Sequence changes in a nanobody modeled against a Rhodobacterales arginine transporter

Target, an arginine transporter from Rhodobacterales (possibly a single domain): MTRAASGPISRACLSSDRKSRNSQLCGCIQAAADRTLSKSDQNLAASFYGNPQKAQDVRQSNRTGDEIFWQKYKNYSETAEAICQIR

Starting nanobody, numbered sequentially along the chain: QVQLVESGGGSVQAGGSLRLSCAASGQPLSNLVVGWFRQAPGKEREGVAALRPIIDFRYYADSVKGRFTVSLDNAKNTVYLQMNSLKPEDTALYYCAAVRSSPSLELRPEEYDYWGQGTQVTVSA

Co-folded model of the target and the binder:
């Protein structure tokens, strides 16, 4: 039974710039993703950690699926920033 | 309160590089959304780049994409804007801005609460 770092967002977060990441934050943003993104959406969002250009391409895309994803990604980001701030 | 101080501006020839710094006090920048904006004479203030540290999201305006890079040094509580391959049209007063509430993922200056006083970048042909 695992409580933290249990999903594609948390795994990508933990593999990123170690100076700015920790397991508590990475688990929290995964929890926000679990509330706001489907599993396939989480996989796409996790890919942005290794490829920031992909995130901008999706944001600027006219494809209907990318526009739908981007709306969910905005909700995810707002949720994460509301609940995962360091105190 | 958050206080932001930009530095690193100056004059450079086209093709050159500069690194701008935005040092913050009052709160960790890792808890804020940070944006870089610029305003050229006679033009509207425009977004250049943003960093959302909590979700590790970086955004760049199309005009600077591939040339500018934003980064955060948590130990120094400082955000950097690395500007490479500079062009005369990059000449502007550059501002660092931050906000605690989650802004849109677009670079909209009215959504940012804290602003620095700006640092001038001048790129000559």
């Amino acid at each position: 039974m695992t409580r933290a770092a249990s999903g594609p967002i948390s795994r990508a977060c933990l593999s990123s710039d170690r100076k700015s990441r920790n397991s508590q934050l990475c688990g929290c943003i995964q929890a926000a993703a679990d509330r706001t993104l489907s599993k396939s959406d989480q996989n796409l969002a996790a890919s942005f950690y290794g490829n920031p250009q992909k995130a901008q391409d999706v944001r600027q895309s006219n494809r209907t699926g990318d526009e739908i994803f981007w709306q969910k990604y905005k909700n995810y980001s707002e949720t994460a920033e509301a609940i995962c701030q360091i105190r | 309160q958050v206080q932001l101080v930009e530095s690193g501006g100056g004059s450079v020839q086209a093709g050159g590089s500069l690194r701008l710094s935005c040092a913050a006090s009052g709160q960790p920048l890792s808890n804020l959304v940070v944006g870089w904006f610029r305003q050229a004479p006679g033009k509207e203030r425009e977004g250049v780049a943003a960093l959302r540290p909590i979700i590790d999201f970086r955004y760049y305006a199309d005009s600077v994409k591939g040339r500018f890079t934003v980064s955060l040094d948590n130990a120094k509580n400082t955000v950097y804007l690395q500007m490479n391959s500079l062009k005369p049209e990059d000449t502007a007063l550059y501002y660092c801005a931050a906000v605690r509430s989650s802004p849109s993922l677009e670079l909209r200056p009215e959504e940012y609460d804290y602003w620095g006083q700006g640092t001038q970048v001048t790129v000559s042909a």

All structures and effects on binding were estimated by computation, and none was tested experimentally.

The first mutant carried N31S in CDR1. In the starting design, which served as the initial baseline, Asn31 lay against target Gln85 and Ile86 and hydrogen bonded to the Ile86 backbone. With this change, binding was predicted to be poorer. Ser31 only grazed Gln85, and binder Ile54 lost contact with target Cys84. Serine was probably too short to reach the backbone as the asparagine amide had.

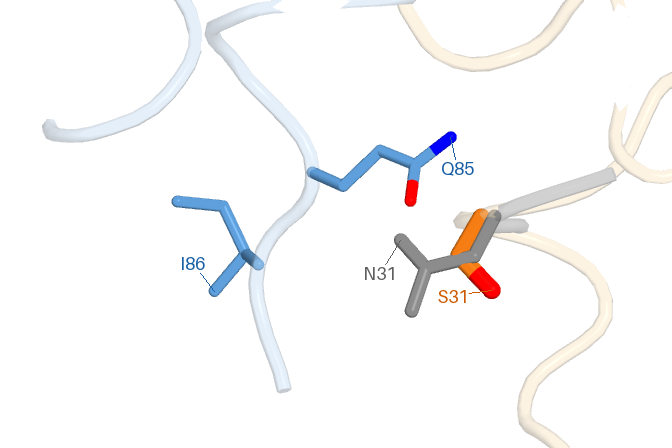
N31S beside target Gln85 and Ile86, with the old side chain in gray, the new one in orange and target residues in blue. The close-ups each come from a single predicted structure, whose polar contacts are dashed; a bond that most other predictions lack is treated as absent in the text.

The next mutant combined F57Y in CDR2 with P103S in CDR3. Phe57 had rested on target Ala55, Trp70 and Tyr73, while Pro103 had no steady contact. The pair gave a likely better binder and became the baseline. Tyr57 kept the contacts with Trp70 and Tyr73, though not Ala55, and Ser103 lightly touched target Lys74 and Glu78. Tyrosine preserved the ring against an aromatic surface, and serine may have relaxed CDR3, but their contributions were not separated.

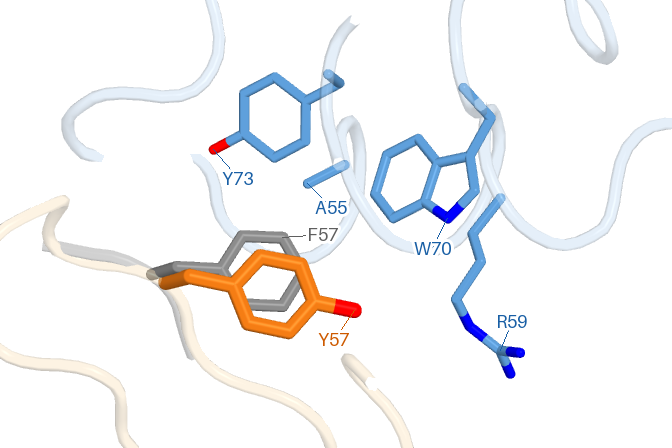
F57Y with target Ala55, Arg59, Trp70 and Tyr73.

V33M and Y57D altered CDR1 Val33, which just reached target Glu81, and the ring lying on target Trp70 and Tyr73. Once both were made, the modeled interaction was undermined. Met33 made no steady contact, and Asp57 hydrogen bonded to Tyr73 but left Trp70. Binder Tyr59 lost its contact with target Gln56 and its hydrogen bond to Arg59, although new contacts formed with target Arg18 and Ser20. Replacing a ring with a small charged group was a plausible cause, but V33M may also have contributed.

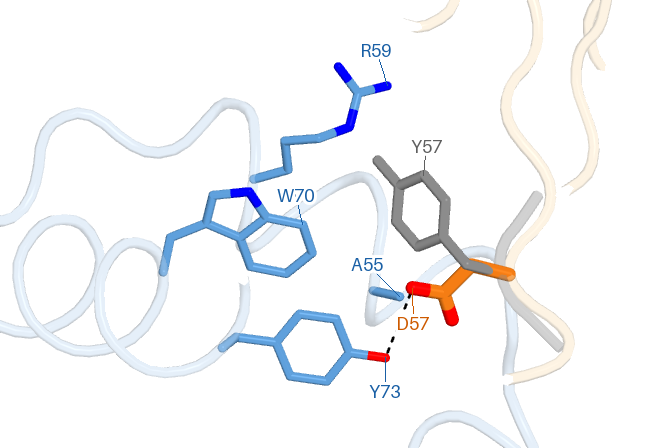
Y57D with target Ala55, Arg59, Trp70 and Tyr73.

N31Y and E106W replaced Asn31, the partner of the target's Ile86 backbone, and CDR3 Glu106, which formed a salt bridge with target Arg59. Predicted binding was far poorer. The mutant could not be placed reliably on the target, so its contacts were unknown. Both changes put bulky rings in place of specific polar partners, and either could have been responsible.

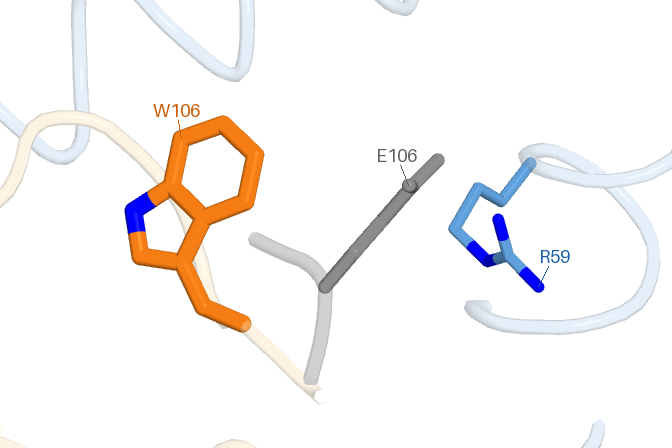
E106W near target Arg59, with the mutant superimposed on the baseline pose.

I54V shortened a CDR2 side chain that sat against target Ala80, Glu81 and Cys84. The result was likely a poorer binder than the baseline. Val54 retained Ala80 and Glu81 but no longer reached Cys84. Because both residues are branched and nonpolar, the extra carbon of isoleucine appeared to matter for filling this site at the end of a target helix.

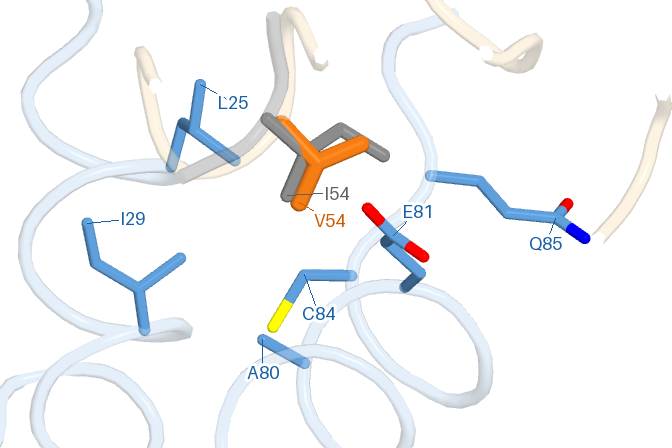
I54V among target Leu25, Ile29, Ala80, Glu81, Cys84 and Gln85.

Y59G removed a CDR2 side chain that contacted target Gln56 and Arg59 and hydrogen bonded to the latter. After this change, the predicted interaction was about as strong as before, and the baseline was retained. Gly59 had no steady contact, but binder Tyr57 gained a hydrogen bond to Arg59 and framework Lys65 met Gln56. These neighbors may have compensated by taking over the same target residues.

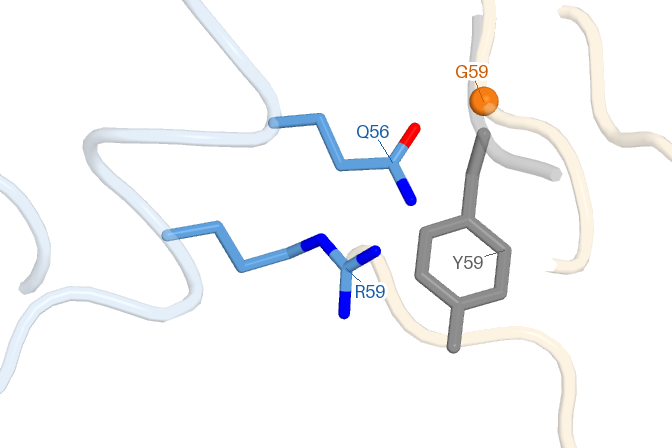
Y59G beside target Gln56 and Arg59.

N31T again replaced the asparagine that contacted target Gln85 and bonded to the Ile86 backbone. With threonine there, binding was expected to be poorer. Thr31 formed a hydrogen bond from its own backbone to Gln85 but lost Ile86. Together with N31S, this suggested that a short hydroxyl side chain could not substitute for the reach and geometry of the amide.

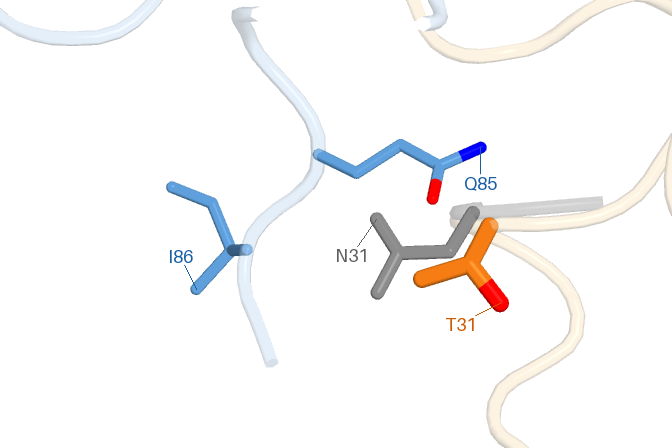
N31T beside target Gln85 and Ile86.

P28L and S30A were made together in CDR1, where Pro28 had no steady contact and Ser30 brushed target Ile86. This mutant was a likely better binder and was carried forward as the baseline. Leu28 and Ala30 each touched Ile86 only lightly. A more nonpolar setting for that isoleucine, or greater loop freedom without proline, may have helped, but such faint contacts did not establish a cause or single out either change.

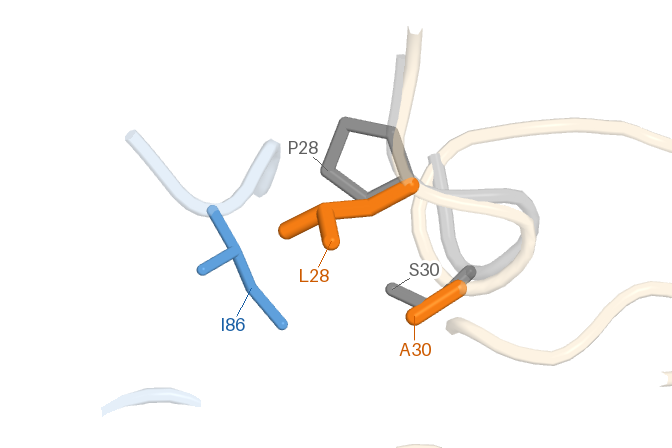
P28L and S30A near target Ile86.

Y57E exchanged the ring resting on target Trp70 and Tyr73 for a carboxylate. Once it was made, the computed interaction was weakened. Glu57 only skimmed Trp70, Tyr73 and Ser77, binder Leu105 lost Trp70, and binder Ile54 shifted from target Glu81 and Gln85 toward Ile86. This single change supported the inference from Y57D that an acidic side chain covered the aromatic patch poorly.

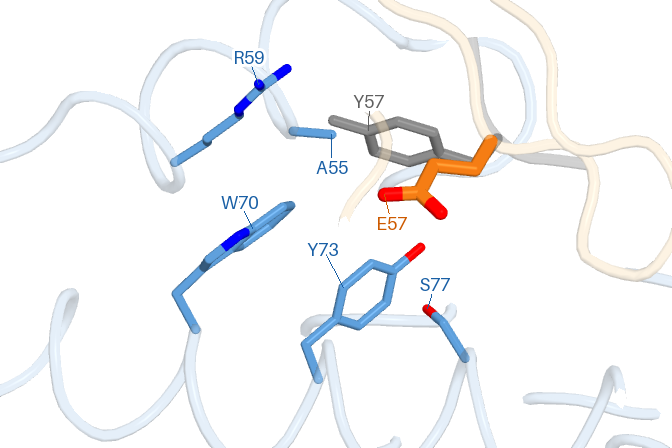
Y57E with target Ala55, Arg59, Trp70, Tyr73 and Ser77.

I55R and D56L changed adjacent CDR2 residues. Ile55 had lain against target Tyr76 and Ser77, with its backbone hydrogen bonded to target Tyr49, which Asp56 also contacted. With both changes, binding was predicted to be far poorer. No dependable pose emerged. A long, charged arginine may have fitted badly where isoleucine had been, although the loss of the neighboring acid could also have been responsible.

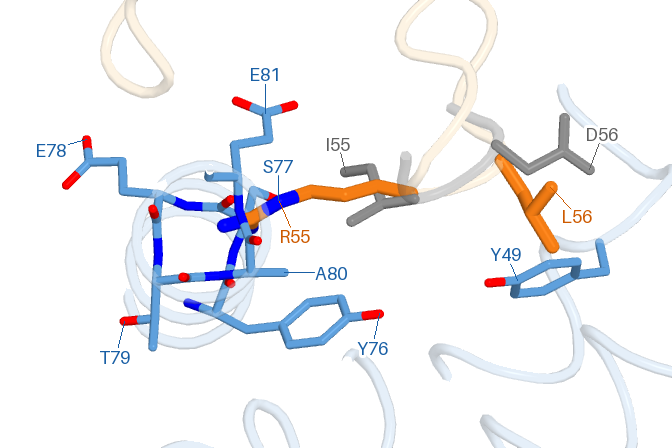
I55R and D56L superimposed on the baseline pose, with target Tyr49 and the segment from Tyr76 to Glu81.

L28R and D56E replaced Leu28, in light contact with target Ile86, and Asp56, which lay against target Tyr49. The mutant was likely on par with the baseline and was not adopted. Arg28 contacted target Arg87 and hydrogen bonded to its backbone. Glu56 kept Tyr49 and added a hydrogen bond to target Ser16 and a salt bridge with Arg18. The cost of taking charged groups out of water may have offset these new bonds.

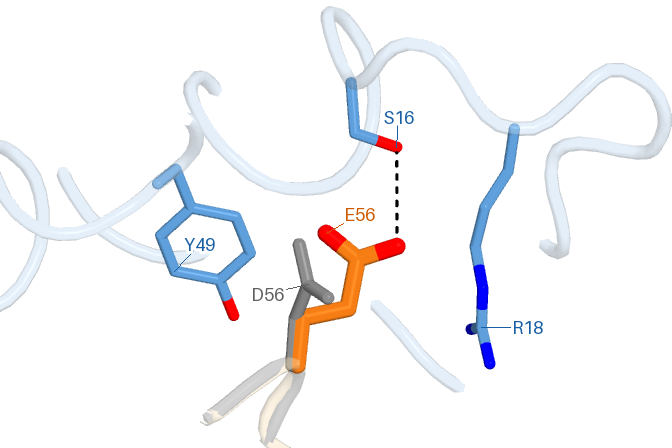
D56E with target Ser16, Arg18 and Tyr49.

I55L and S103G altered Ile55, seated on target Tyr76 and Ser77, and Ser103, which grazed target Lys74 and Glu78. Once they were introduced, the modeled interaction was undermined. Leu55 kept the same partners, the Gly103 backbone hydrogen bonded to Lys74 and Glu78, and binder Ser101 bonded to target Glu81. However, binder Ile54, Tyr57 and Arg58 lost target Ala80, Trp70 and Pro52, respectively. Either the different branching of leucine or a looser CDR3 may have unsettled the fit of CDR2.

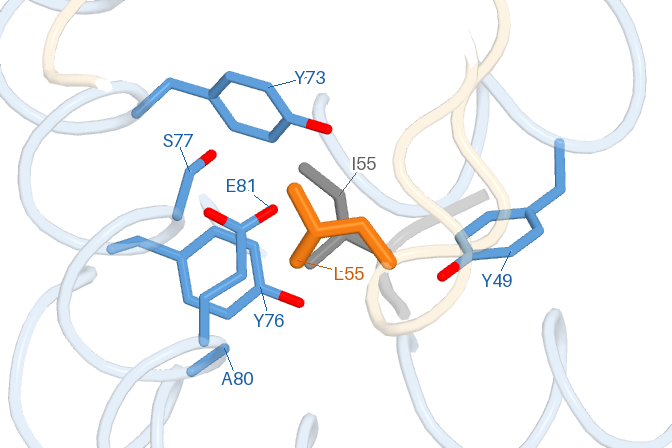
I55L among target Tyr49, Tyr73, Tyr76, Ser77, Ala80 and Glu81.

L105G removed a CDR3 side chain that rested on target Trp70, Tyr73 and Lys74. With this change, binding was predicted to be better, and the mutant became the baseline. Gly105 made only marginal contact with target Arg59, but binder Ile55 gained Tyr73, and Tyr57 gained target Ala55 and a hydrogen bond to Arg59. Contacts with target Gln85 and Pro52 were lost elsewhere. Leucine may have crowded the aromatic patch, so that its removal let CDR2 settle more closely.

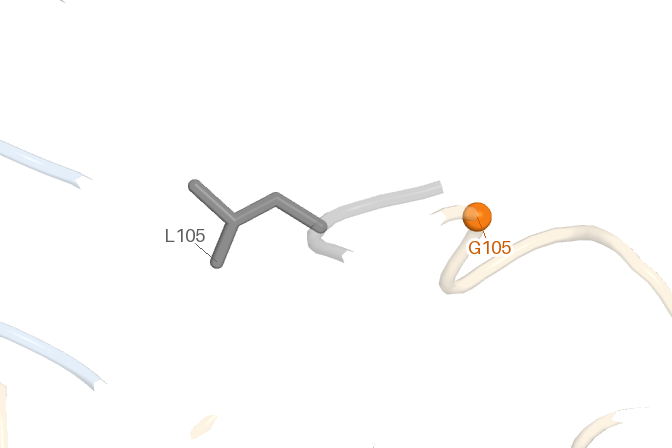
L105G, with the previous binder superimposed on the new pose and no target residue near enough to be drawn.

A30R and S102G replaced residues in faint contact with the target, Ala30 at Ile86 and CDR3 Ser102 at Glu78. The pair gave a likely poorer binder than the baseline. Arg30 lay more fully against Ile86, and Gly102 brushed target Glu78 and Glu81, while framework Asn74 lost its hydrogen bond to target Ser20. That loss or added flexibility in CDR3 may have been costly, but the contacts did not clearly explain the result.

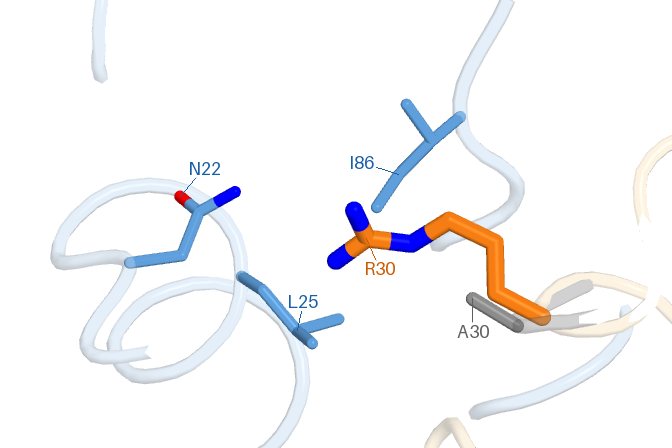
A30R with target Asn22, Leu25 and Ile86.

L28T and G105L changed Leu28, which skimmed target Ile86 and Arg87, and Gly105, at the edge of target Arg59. Once both were made, the predicted interaction was weakened. Thr28 had no steady contact, and Leu105 returned to target Trp70, Tyr73 and Lys74. Binder Ile55 lost Tyr73, and the hydrogen bonds from binder Tyr57 to Arg59 and from Tyr59 to target Gln60 disappeared. This partial reversal of the L105G gains fitted the crowding explanation, although L28T may have shared the cost.

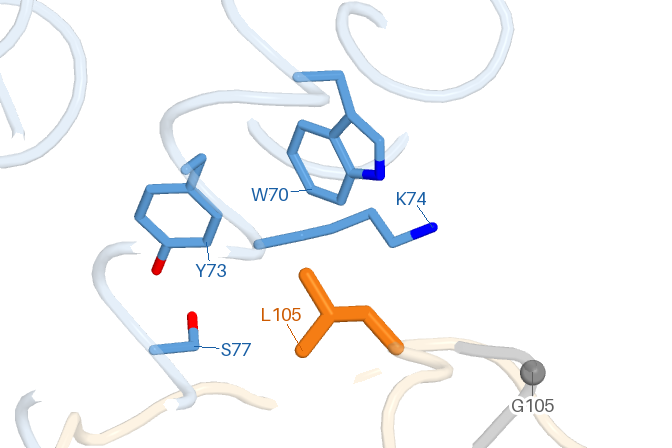
G105L with target Trp70, Tyr73, Lys74 and Ser77, and the previous binder superimposed on the new pose.

Y57H replaced the tyrosine that contacted target Ala55, Trp70 and Tyr73 and hydrogen bonded to Arg59. With histidine there, binding was expected to be far poorer. His57 touched target Phe48 and hydrogen bonded to Tyr73 but lost Ala55, Trp70 and Arg59, and binder Tyr59 lost its bond to target Gln60. Aromatic character alone seemed insufficient, as the smaller, more polar ring did not span the site.

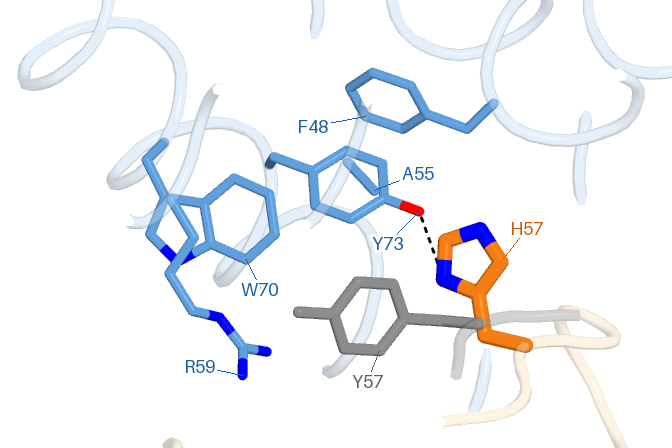
Y57H with target Phe48, Ala55, Arg59, Trp70 and Tyr73.

The best design overall carried P28L, S30A, F57Y, P103S and L105G. It was predicted to bind far better than the starting nanobody, and its interface was modeled with confidence.

Final sequence: QVQLVESGGGSVQAGGSLRLSCAASGQLLANLVVGWFRQAPGKEREGVAALRPIIDYRYYADSVKGRFTVSLDNAKNTVYLQMNSLKPEDTALYYCAAVRSSSSGELRPEEYDYWGQGTQVTVSA

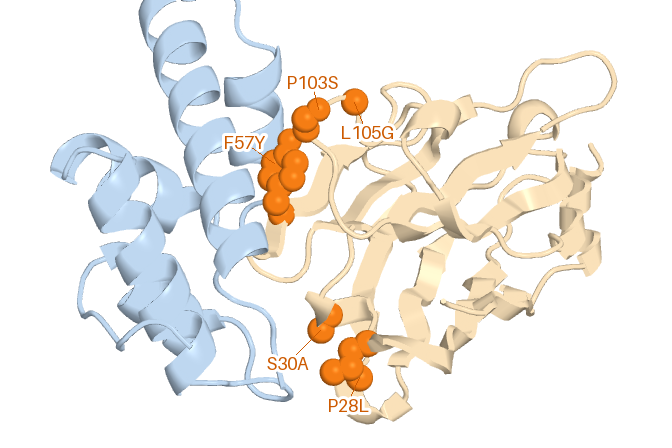
The final complex, with the target in pale blue, the binder in pale orange and side chains that differ from the start as orange spheres.

Overall, the predictions favored an interface centered on CDR2. Binder position 57 called for a large ring, preferably tyrosine, to cover target Trp70 and Tyr73 and reach Ala55 and Arg59. Isoleucine was favored at binder position 54, against target Ala80, Glu81 and Cys84, and was retained at 55, against Tyr73, Tyr76 and Ser77. Glycine at binder position 105 appeared to leave room for this arrangement. In CDR1, asparagine was preferred at 31 for bonding to the target's Ile86 backbone, with nonpolar Leu28 and Ala30 nearby.

Salt bridges from binder Arg52 to target Glu81 and from binder Glu106 to target Arg59 remained in the final model, as did framework hydrogen bonds to target Ser20, Gln56 and Gln60, although none was tested in isolation. Binder Tyr59 appeared dispensable in the baseline where it was removed. The predictions disfavored acids or histidine at binder position 57, valine at 54, serine or threonine at 31 and leucine at 105, as well as the pairs N31Y with E106W and I55R with D56L. They gave no support to adding polar bonds at the expense of the close fit of CDR2.